The target was a PilZ domain-containing protein from Ignatzschineria, and the sequence used may be a single domain of it.

Target sequence: MSNPKKIEAKFANASQVPQYYLPFLKNGGFFFNTDFPFQLNDLIILEITLPDGDPTPIKTEGRVALITAKTAETIHHITDHQGIGVAIEKEHHLLQTRINALLRMHEATTRS

The binder was a nanobody with this starting sequence: QVQLQESGGGLVQPGGSLRLSCAASGRTYDTDVYSWFRQAPGKEREFVATANWDIGLKFYADSVQGRFTVSRDNAKNTVYLQMNSLKPEDTAVYYCAIFRNLRGEPNKRYWGQGTQVTVSS

In silico complex, binder last:
Amino acid sequence: MSNPKKIEAKFANASQVPQYYLPFLKNGGFFFNTDFPFQLNDLIILEITLPDGDPTPIKTEGRVALITAKTAETIHHITDHQGIGVAIEKEHHLLQTRINALLRMHEATTRS
Amino acid sequence: QVQLQESGGGLVQPGGSLRLSCAASGRTYDTDVYSWFRQAPGKEREFVATANWDIGLKFYADSVQGRFTVSRDNAKNTVYLQMNSLKPEDTAVYYCAIFRNLRGEPNKRYWGQGTQVTVSS
């Protein structure tokens, strides 16, 4: 009966991934900047395309784990943008492995 | 800091199409979220569509899903709402909005003046 929203997140370069990835969620997750009126625990169908040489989307599921609205207290945190944090529920080991490799490569490039 | 001007509204028959434009002038940011809202007489303003252009996120109200499409021009200063298969229920003033979400600043929303869309036989 639910009509879950689908998010197709196509990352063009590795520098975009740190802006969206939420490593502090137990299985990892993504922050999406949007004013669509999601609610907590909404089921999200995710298709993630990573810029690591494999253009095949990772198809998985997640749930809205946080909804942020800026307050003075939250302005300076990773979630100080208004949007949603989506916690990954499936394929999380594979996705985390690929994302961690991308983040390590990005850090090496920006340090040179 | 940003001004929005909608255009492209008008009178159209049921089943017809219109393309609304939202021209942004002044400063814009890659993280700006562009949205369309509408307000029919005697009703509250309602969400129609939203787009995040940084990674191409687009969401639509259920009532317009499959009929309406957001897009933008290459210069990134004009956003469009393509409205197909229009119904009398789509009659409203349509507003473009930017939701501005900058690190270290409170969120802000900027509105256009609106453009009238009338779907009538």
């Amino acid at each position: 009966m639910s009509n879950p929203k689908k998010i197709e997140a196509k990352f063009a370069n590795a520098s975009q991934v740190p802006q969206y990835y939420l490593p502090f969620l137990k299985n990892g997750g993504f922050f999406f900047n949007t004013d669509f009126p999601f609610q907590l625990n909404d089921l999200i169908i995710l298709e993630i395309t990573l810029p690591d040489g494999d253009p095949t989307p990772i198809k998985t599921e997640g749930r809205v784990a946080l909804i942020t609205a800026k307050t003075a207290e939250t302005i300076h945190h990773i979630t100080d943008h208004q949007g949603i944090g989506v916690a990954i529920e499936k394929e999380h080991h594979l996705l985390q492995t690929r994302i961690n490799a991308l983040l390590r490569m990005h850090e090496a490039t920006t340090r040179s | 800091q940003v001004q929005l001007q909608e255009s492209g509204g008008g009178l159209v028959q049921p089943g017809g199409s219109l393309r609304l434009s939202c021209a942004a002038s002044g400063r814009t940011y890659d993280t700006d979220v562009y949205s369309w809202f509408r307000q029919a007489p005697g009703k509250e303003r309602e969400f129609v569509a939203t787009a995040n252009w940084d990674i191409g996120l687009k969401f639509y109200a259920d009532s317009v899903q499959g009929r309406f499409t957001v897009s933008r021009d290459n210069a990134k200063n004009t956003v469009y709402l393509q409205m197909n298969s229009l119904k009398p229920e789509d009659t409203a003033v349509y507003y473009c909005a930017i939701f501005r979400n900058l690190r270290g600043e409170p969120n802000k929303r900027y509105w256009g003046q609106g453009t009238q869309v009338t779907v009538s036989s």

Residues are numbered sequentially along each chain, not by an antibody scheme. Every structure and every effect on binding described here was predicted by computation, not measured.

The site combined strand residues such as Ile7 and Phe32, the helical Tyr20, and loops carrying Asp35, Phe36, Lys70 and Gln82. At the start, the binder's CDR2 lay against the hydrophobic side chains there, while CDR3 met the polar loop residues. Each variant was compared with the parent sequence, meaning the best design up to that point.

## Variant 1: Pro106Tyr

Pro106Tyr, in CDR3, left predicted binding essentially unchanged. The proline had only grazed target Lys70, and the tyrosine found no stable partner. Elsewhere the binder gained packing on target Asp35 but lost hydrogen bonds to target Asn33 and Lys5. The starting sequence remained the parent.

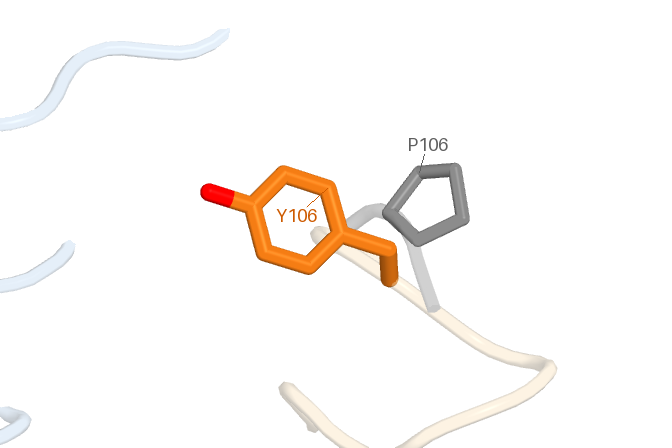
Pro106Tyr with the old binder laid onto the new pose, the old side chain gray and the new one orange; target residues, blue in these close-ups, were too distant to draw. Each close-up shows one of several predicted models, with close polar atoms joined by dashes; the description keeps to bonds found in a majority of the models.

## Variant 2: Thr50His

Thr50His, in CDR2, ranked better and became the parent sequence. The threonine had hydrogen-bonded to target Asp35 and packed on Phe36, whereas the histidine bonded to and packed against target Thr34. Binder Lys58 also gained a backbone pairing with target Glu8, although hydrogen bonds from binder Thr31, Ser35 and Tyr60 disappeared. The polar imidazole ring may have seated CDR2 more favorably along the target's strand.

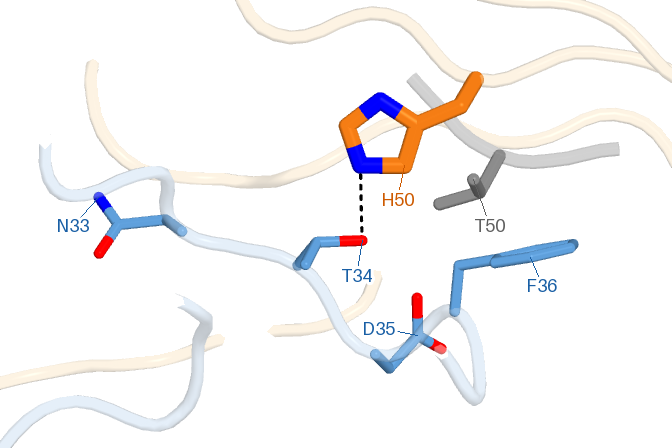
Thr50His beside target Asn33, Thr34, Asp35 and Phe36.

## Variant 3: Phe59His

With Phe59His, in CDR2, the modelled interface deteriorated sharply, and the substitution was dropped. The phenylalanine had packed among target Lys5, Ile7, Phe36 and Phe38, but the histidine reached only Lys5 and Phe36. Binder His50 also lost its hold on target Thr34. A smaller, polar ring probably filled this hydrophobic patch poorly.

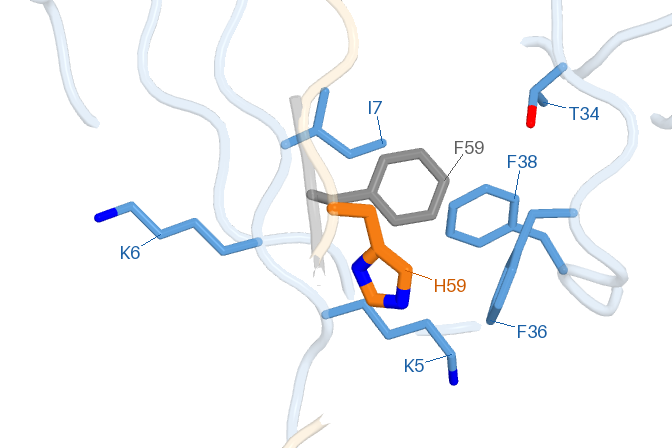
Phe59His with target Lys5, Ile7, Phe36 and Phe38.

## Variant 4: Ile55Gln

Ile55Gln, in CDR2, was predicted to strengthen binding and was carried forward with His50. The glutamine kept the isoleucine's backbone pairing with target Lys10 and its packing on Phe11, Tyr20 and Phe32, though not on Gln16. Its amide added hydrogen bonds to the backbone of target Phe31 and Asn33. The gain plausibly came from satisfying main-chain polar groups that a hydrocarbon could not.

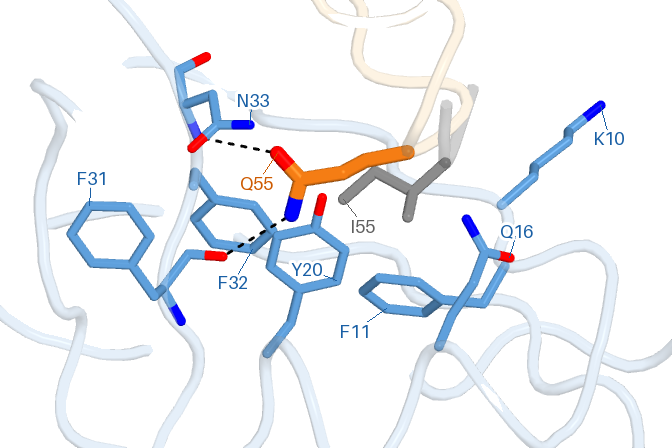
Ile55Gln among target Lys10, Phe11, Tyr20, Phe31, Phe32 and Asn33.

## Variant 5: Arg103Asn

Arg103Asn, in CDR3, made no appreciable difference to the ranking, so the parent stood. The arginine had merely brushed target Lys70, Thr79 and His81. The asparagine packed on target Asp80, to which the backbone of binder Gly104 now bonded, while binder Pro106 left target Ile75. These looked like interchangeable peripheral contacts.

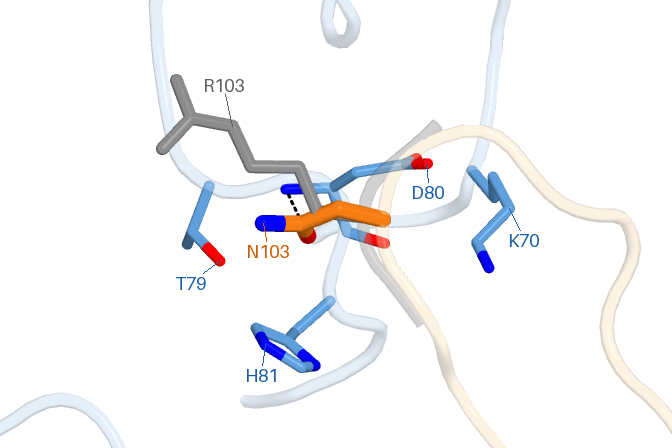
Arg103Asn near target Lys70, Thr79, Asp80 and His81.

## Variant 6: Gly56Ser

Gly56Ser, in CDR2, was far inferior by the score and was discarded. The serine preserved the glycine's backbone pairing with target Lys10 and added packing and hydrogen bonding to that residue, while binder Gln55 lost target Phe11. These contacts did not explain so large a drop. The loop may have needed a backbone conformation that glycine adopts more easily.

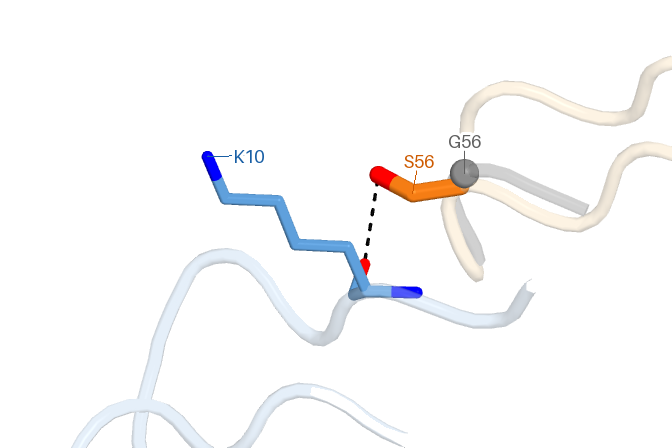
Gly56Ser next to target Lys10.

## Variant 7: Asn101Gln

Predicted binding held steady with Asn101Gln, in CDR3, which was not retained. Like the asparagine, the glutamine packed on target His81 and Gln82 and bonded to the Gln82 backbone. Hydrogen bonds to target Lys70 and His81 were lost, apparently at little cost.

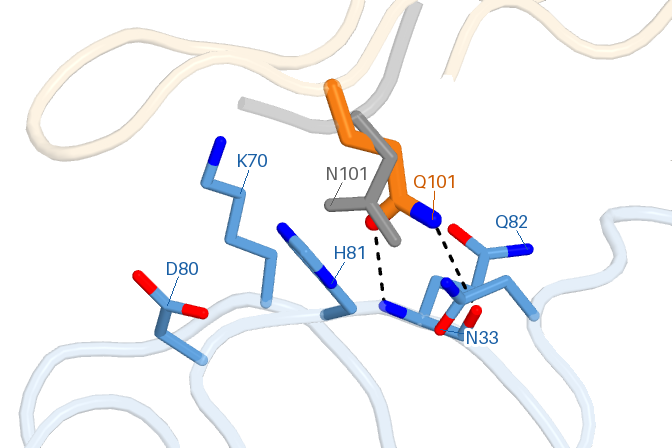
Asn101Gln with target Lys70, His81 and Gln82.

## Variant 8: Gln55Val

Gln55Val was predicted to weaken binding, so glutamine stayed. The valine still paired with the target Lys10 backbone and touched Phe11 and Tyr20, but lost the Phe32 packing and the bonds to Phe31 and Asn33. Binder Gly56 also let go of target Lys10. Together with the earlier isoleucine, this suggested a need for both reach and a polar tip.

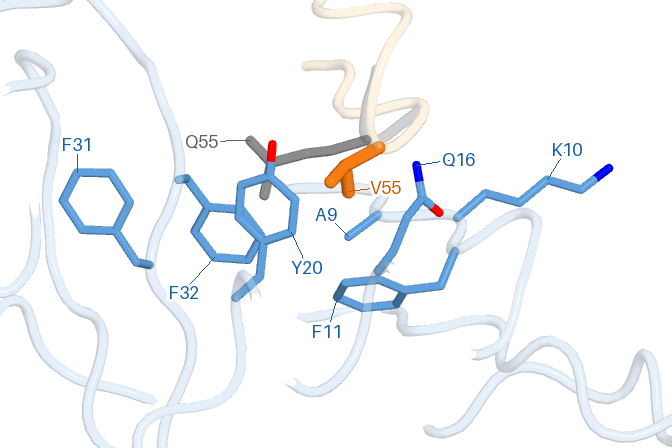
Gln55Val among target Lys10, Phe11, Tyr20, Phe31 and Phe32.

## Variant 9: Phe99Thr

Phe99Thr, in CDR3, ranked about level with the parent and was not adopted. The phenylalanine had packed on target Asp35 and Gln82; the threonine gave up Gln82 but added a hydrogen bond to Asp35. That bond may have offset the lost packing and the loss of bonds from binder Asn101, Leu102 and Glu105 to target Lys70.

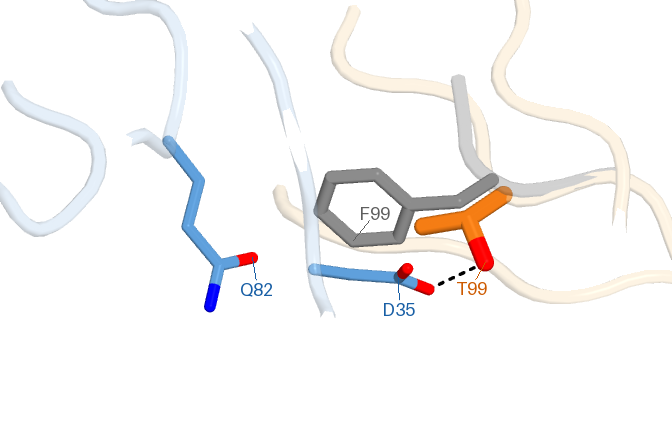
Phe99Thr with target Asp35 and Gln82.

## Variant 10: Asp54Gln

Asp54Gln, in CDR2, had no clear effect on predicted binding, and the parent was kept. Both residues hydrogen-bonded to target Tyr20 and, through their own backbone, to target Gln16, though binder Gln55 slipped off target Phe11. A neutral amide seemed to serve as well as a negative charge.

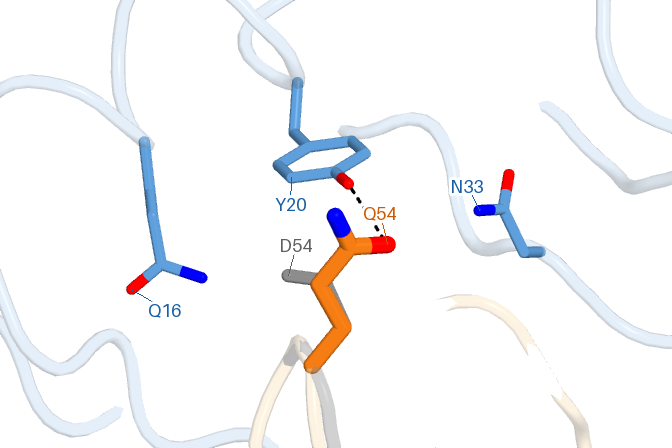
Asp54Gln beside target Gln16, Tyr20 and Asn33.

## Variant 11: His50Tyr

His50Tyr greatly reduced predicted binding and was rejected. The tyrosine abandoned target Thr34, instead bonding to Asp35 and packing on Phe36, as the original threonine had. Both residues that took those partners ranked below histidine, which suggested that Thr34 was the more useful contact. Tyrosine's bulk may have added to the penalty.

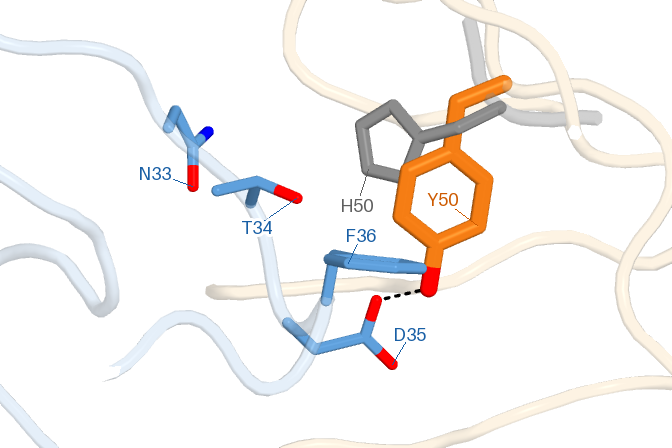
His50Tyr with target Asn33, Thr34, Asp35 and Phe36.

## Variant 12: Leu57Ile

Leu57Ile, in CDR2, ranked worse, leaving the parent in place. The leucine had bridged target Ile7 and Phe32, but the isoleucine touched only Phe32, and binder Gln55 lost target Phe11. Branching closer to the backbone probably gave the wrong shape to span the gap.

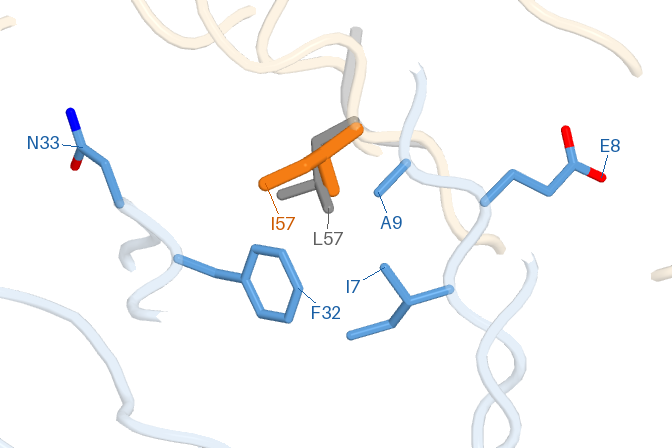
Leu57Ile near target Ile7, Ala9 and Phe32.

## Variant 13: Leu57His

For Leu57His, predicted binding was about the same, and leucine was retained. The histidine kept target Ile7 and Phe32, added packing on Ala9 and bonded to the Asn33 backbone. Meanwhile binder Gln55 lost target Lys10 and Phe11, and binder Phe59 lost target Lys5, so gains and losses may have cancelled.

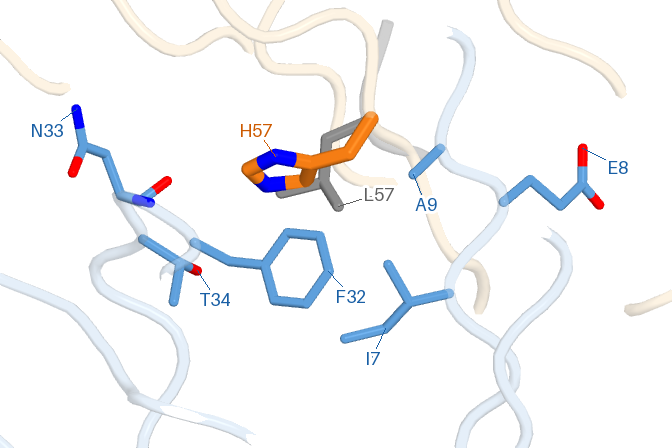
Leu57His among target Ile7, Ala9, Phe32 and Asn33.

## Variant 14: Leu102Tyr

Leu102Tyr, in CDR3, was neither superior nor inferior by the score and was set aside. The leucine's backbone had bonded to target Lys70, whereas the tyrosine made no lasting contact. Binder Asn101 and Glu105 released Lys70 too, again suggesting that these bonds were dispensable.

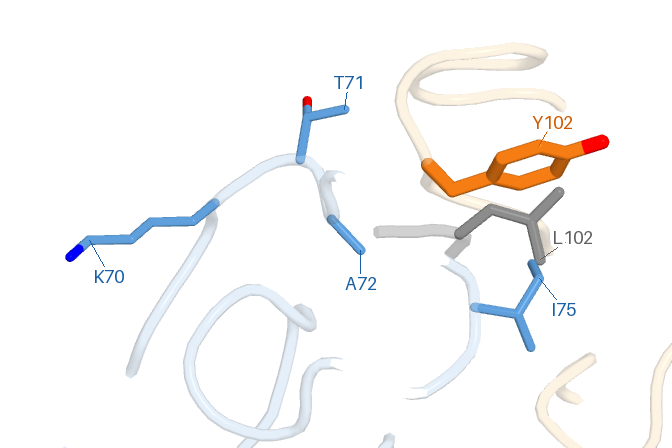
Leu102Tyr near target Lys70, Thr71, Ala72 and Ile75.

## Variant 15: Leu102Ile

Leu102Ile left the ranking much as it was, and the parent continued. The backbone bond to target Lys70 survived, while binder Pro106 lost its packing on target Ile75. None of the side chains tried at position 102 gripped the target, which probably explained the tolerance.

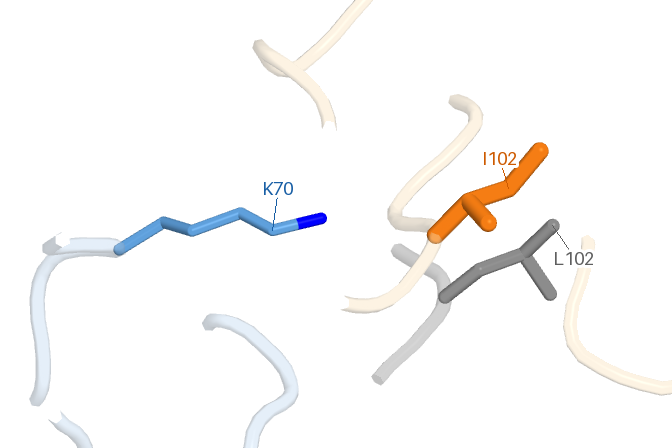
Leu102Ile beside target Lys70.

## Variant 16: Phe99Ile

Phe99Ile ranked far worse and went no further. The isoleucine packed on target Asp35 but lost the phenylalanine's contact with Gln82. Threonine had lost that contact as well without penalty, so the likely difference was that isoleucine offered the carboxylate no compensating hydrogen bond.

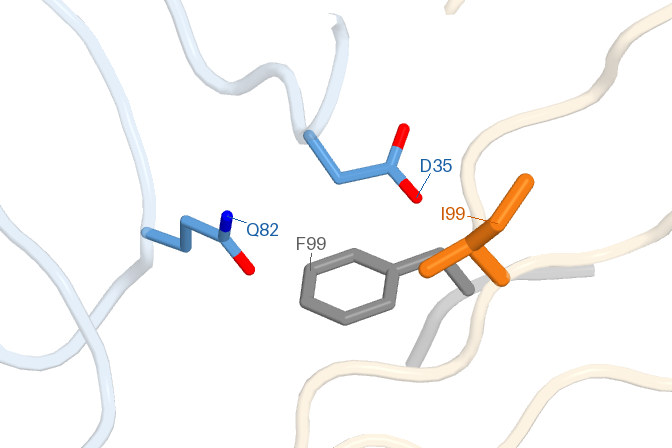
Phe99Ile with target Asp35 and Gln82.

## Variant 17: Leu57Phe

The modelled interface deteriorated with Leu57Phe, which was not kept. The ring retained target Ile7 and Phe32 and reached Thr34, but binder Phe59 lost its own contact with Ile7. Since the smaller histidine ring had been tolerated, phenylalanine may have crowded this neighbor.

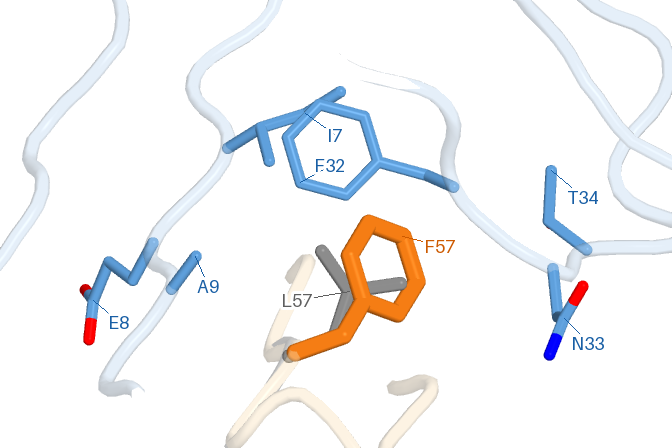
Leu57Phe among target Ile7, Phe32 and Thr34.

## Variant 18: Glu105Tyr

Glu105Tyr, in CDR3, improved predicted binding and joined His50 and Gln55 in the parent sequence. Both residues bonded to target Lys70 only through their backbone. The backbones of binder Arg100 and Pro106 now bonded to Lys70 too, and binder Asp62 reached the target Asn3 backbone, while binder Asn101 lost Lys70 and binder Asn107 lost target Gln82. A resettled loop was a possible cause, but earlier bonds to Lys70 had mattered little, so the explanation remained uncertain.

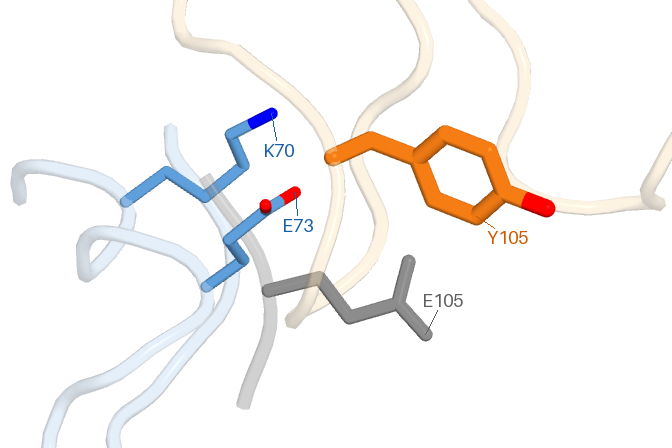
Glu105Tyr near target Lys70 and Glu73, with the old binder laid onto the new pose.

## Variant 19: Phe59Trp

Phe59Trp was inferior by the score, and phenylalanine stayed. The tryptophan kept target Lys5, Ile7, Phe36 and Phe38 and added Thr34. Binder Arg103 gained a salt bridge to target Asp80, while binder Asp62 lost its bond to target Asn3. The contacts did not account for the decline, though the indole may have been too large for the patch.

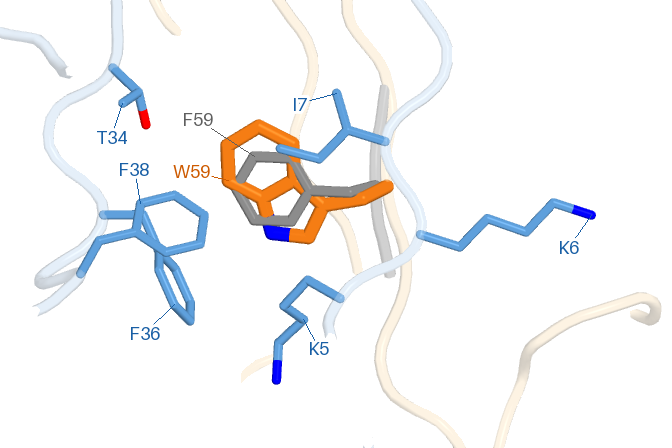
Phe59Trp with target Lys5, Ile7, Thr34, Phe36 and Phe38.

## The final design

The best design was Thr50His + Ile55Gln + Glu105Tyr. It ranked far better than the start, and its interface was predicted with confidence.

Final sequence: QVQLQESGGGLVQPGGSLRLSCAASGRTYDTDVYSWFRQAPGKEREFVAHANWDQGLKFYADSVQGRFTVSRDNAKNTVYLQMNSLKPEDTAVYYCAIFRNLRGYPNKRYWGQGTQVTVSS

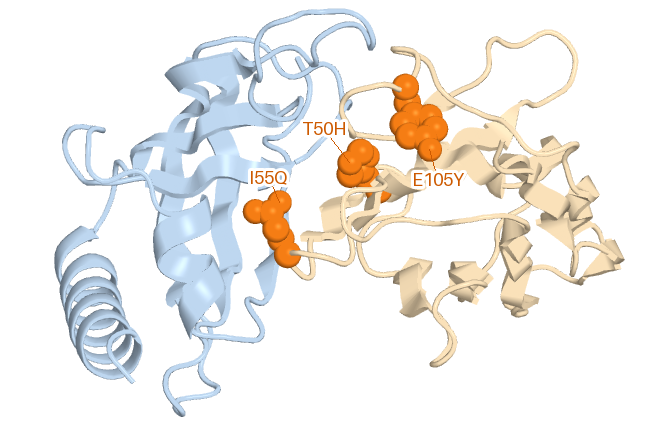
The whole final complex, with the target pale blue, the binder pale orange and the side chains that differ from the start as orange spheres.

## What the target wanted from a binder

The predictions favored an interface carried mainly by CDR2, with backbone pairing to target Glu8 and Lys10. They preferred binder His50 against target Thr34, and a long, amide-tipped Gln55 that packed among aromatic rings while bonding to the target backbone. Position 56 did better as glycine, position 57 needed to span target Ile7 and Phe32, as leucine or histidine did, and Phe59 best suited the patch of target Ile7, Phe36 and Phe38. At position 54, either aspartate or glutamine served target Tyr20.

In CDR3, the predictions favored tyrosine over glutamate at 105, and either phenylalanine or a hydrogen-bonding threonine at 99. Positions 101, 102, 103 and 106 tolerated the substitutions tried. Binder Arg109 formed a salt bridge with target Asp35 in both the starting and final designs, but was never varied.

The choices to avoid, by these predictions, were above all Tyr50, Ser56, His59 and Ile99, followed by Val55, Ile57, Phe57 and Trp59. Extra contacts alone did not ensure a better rank; size and polarity appeared to need matching to each spot.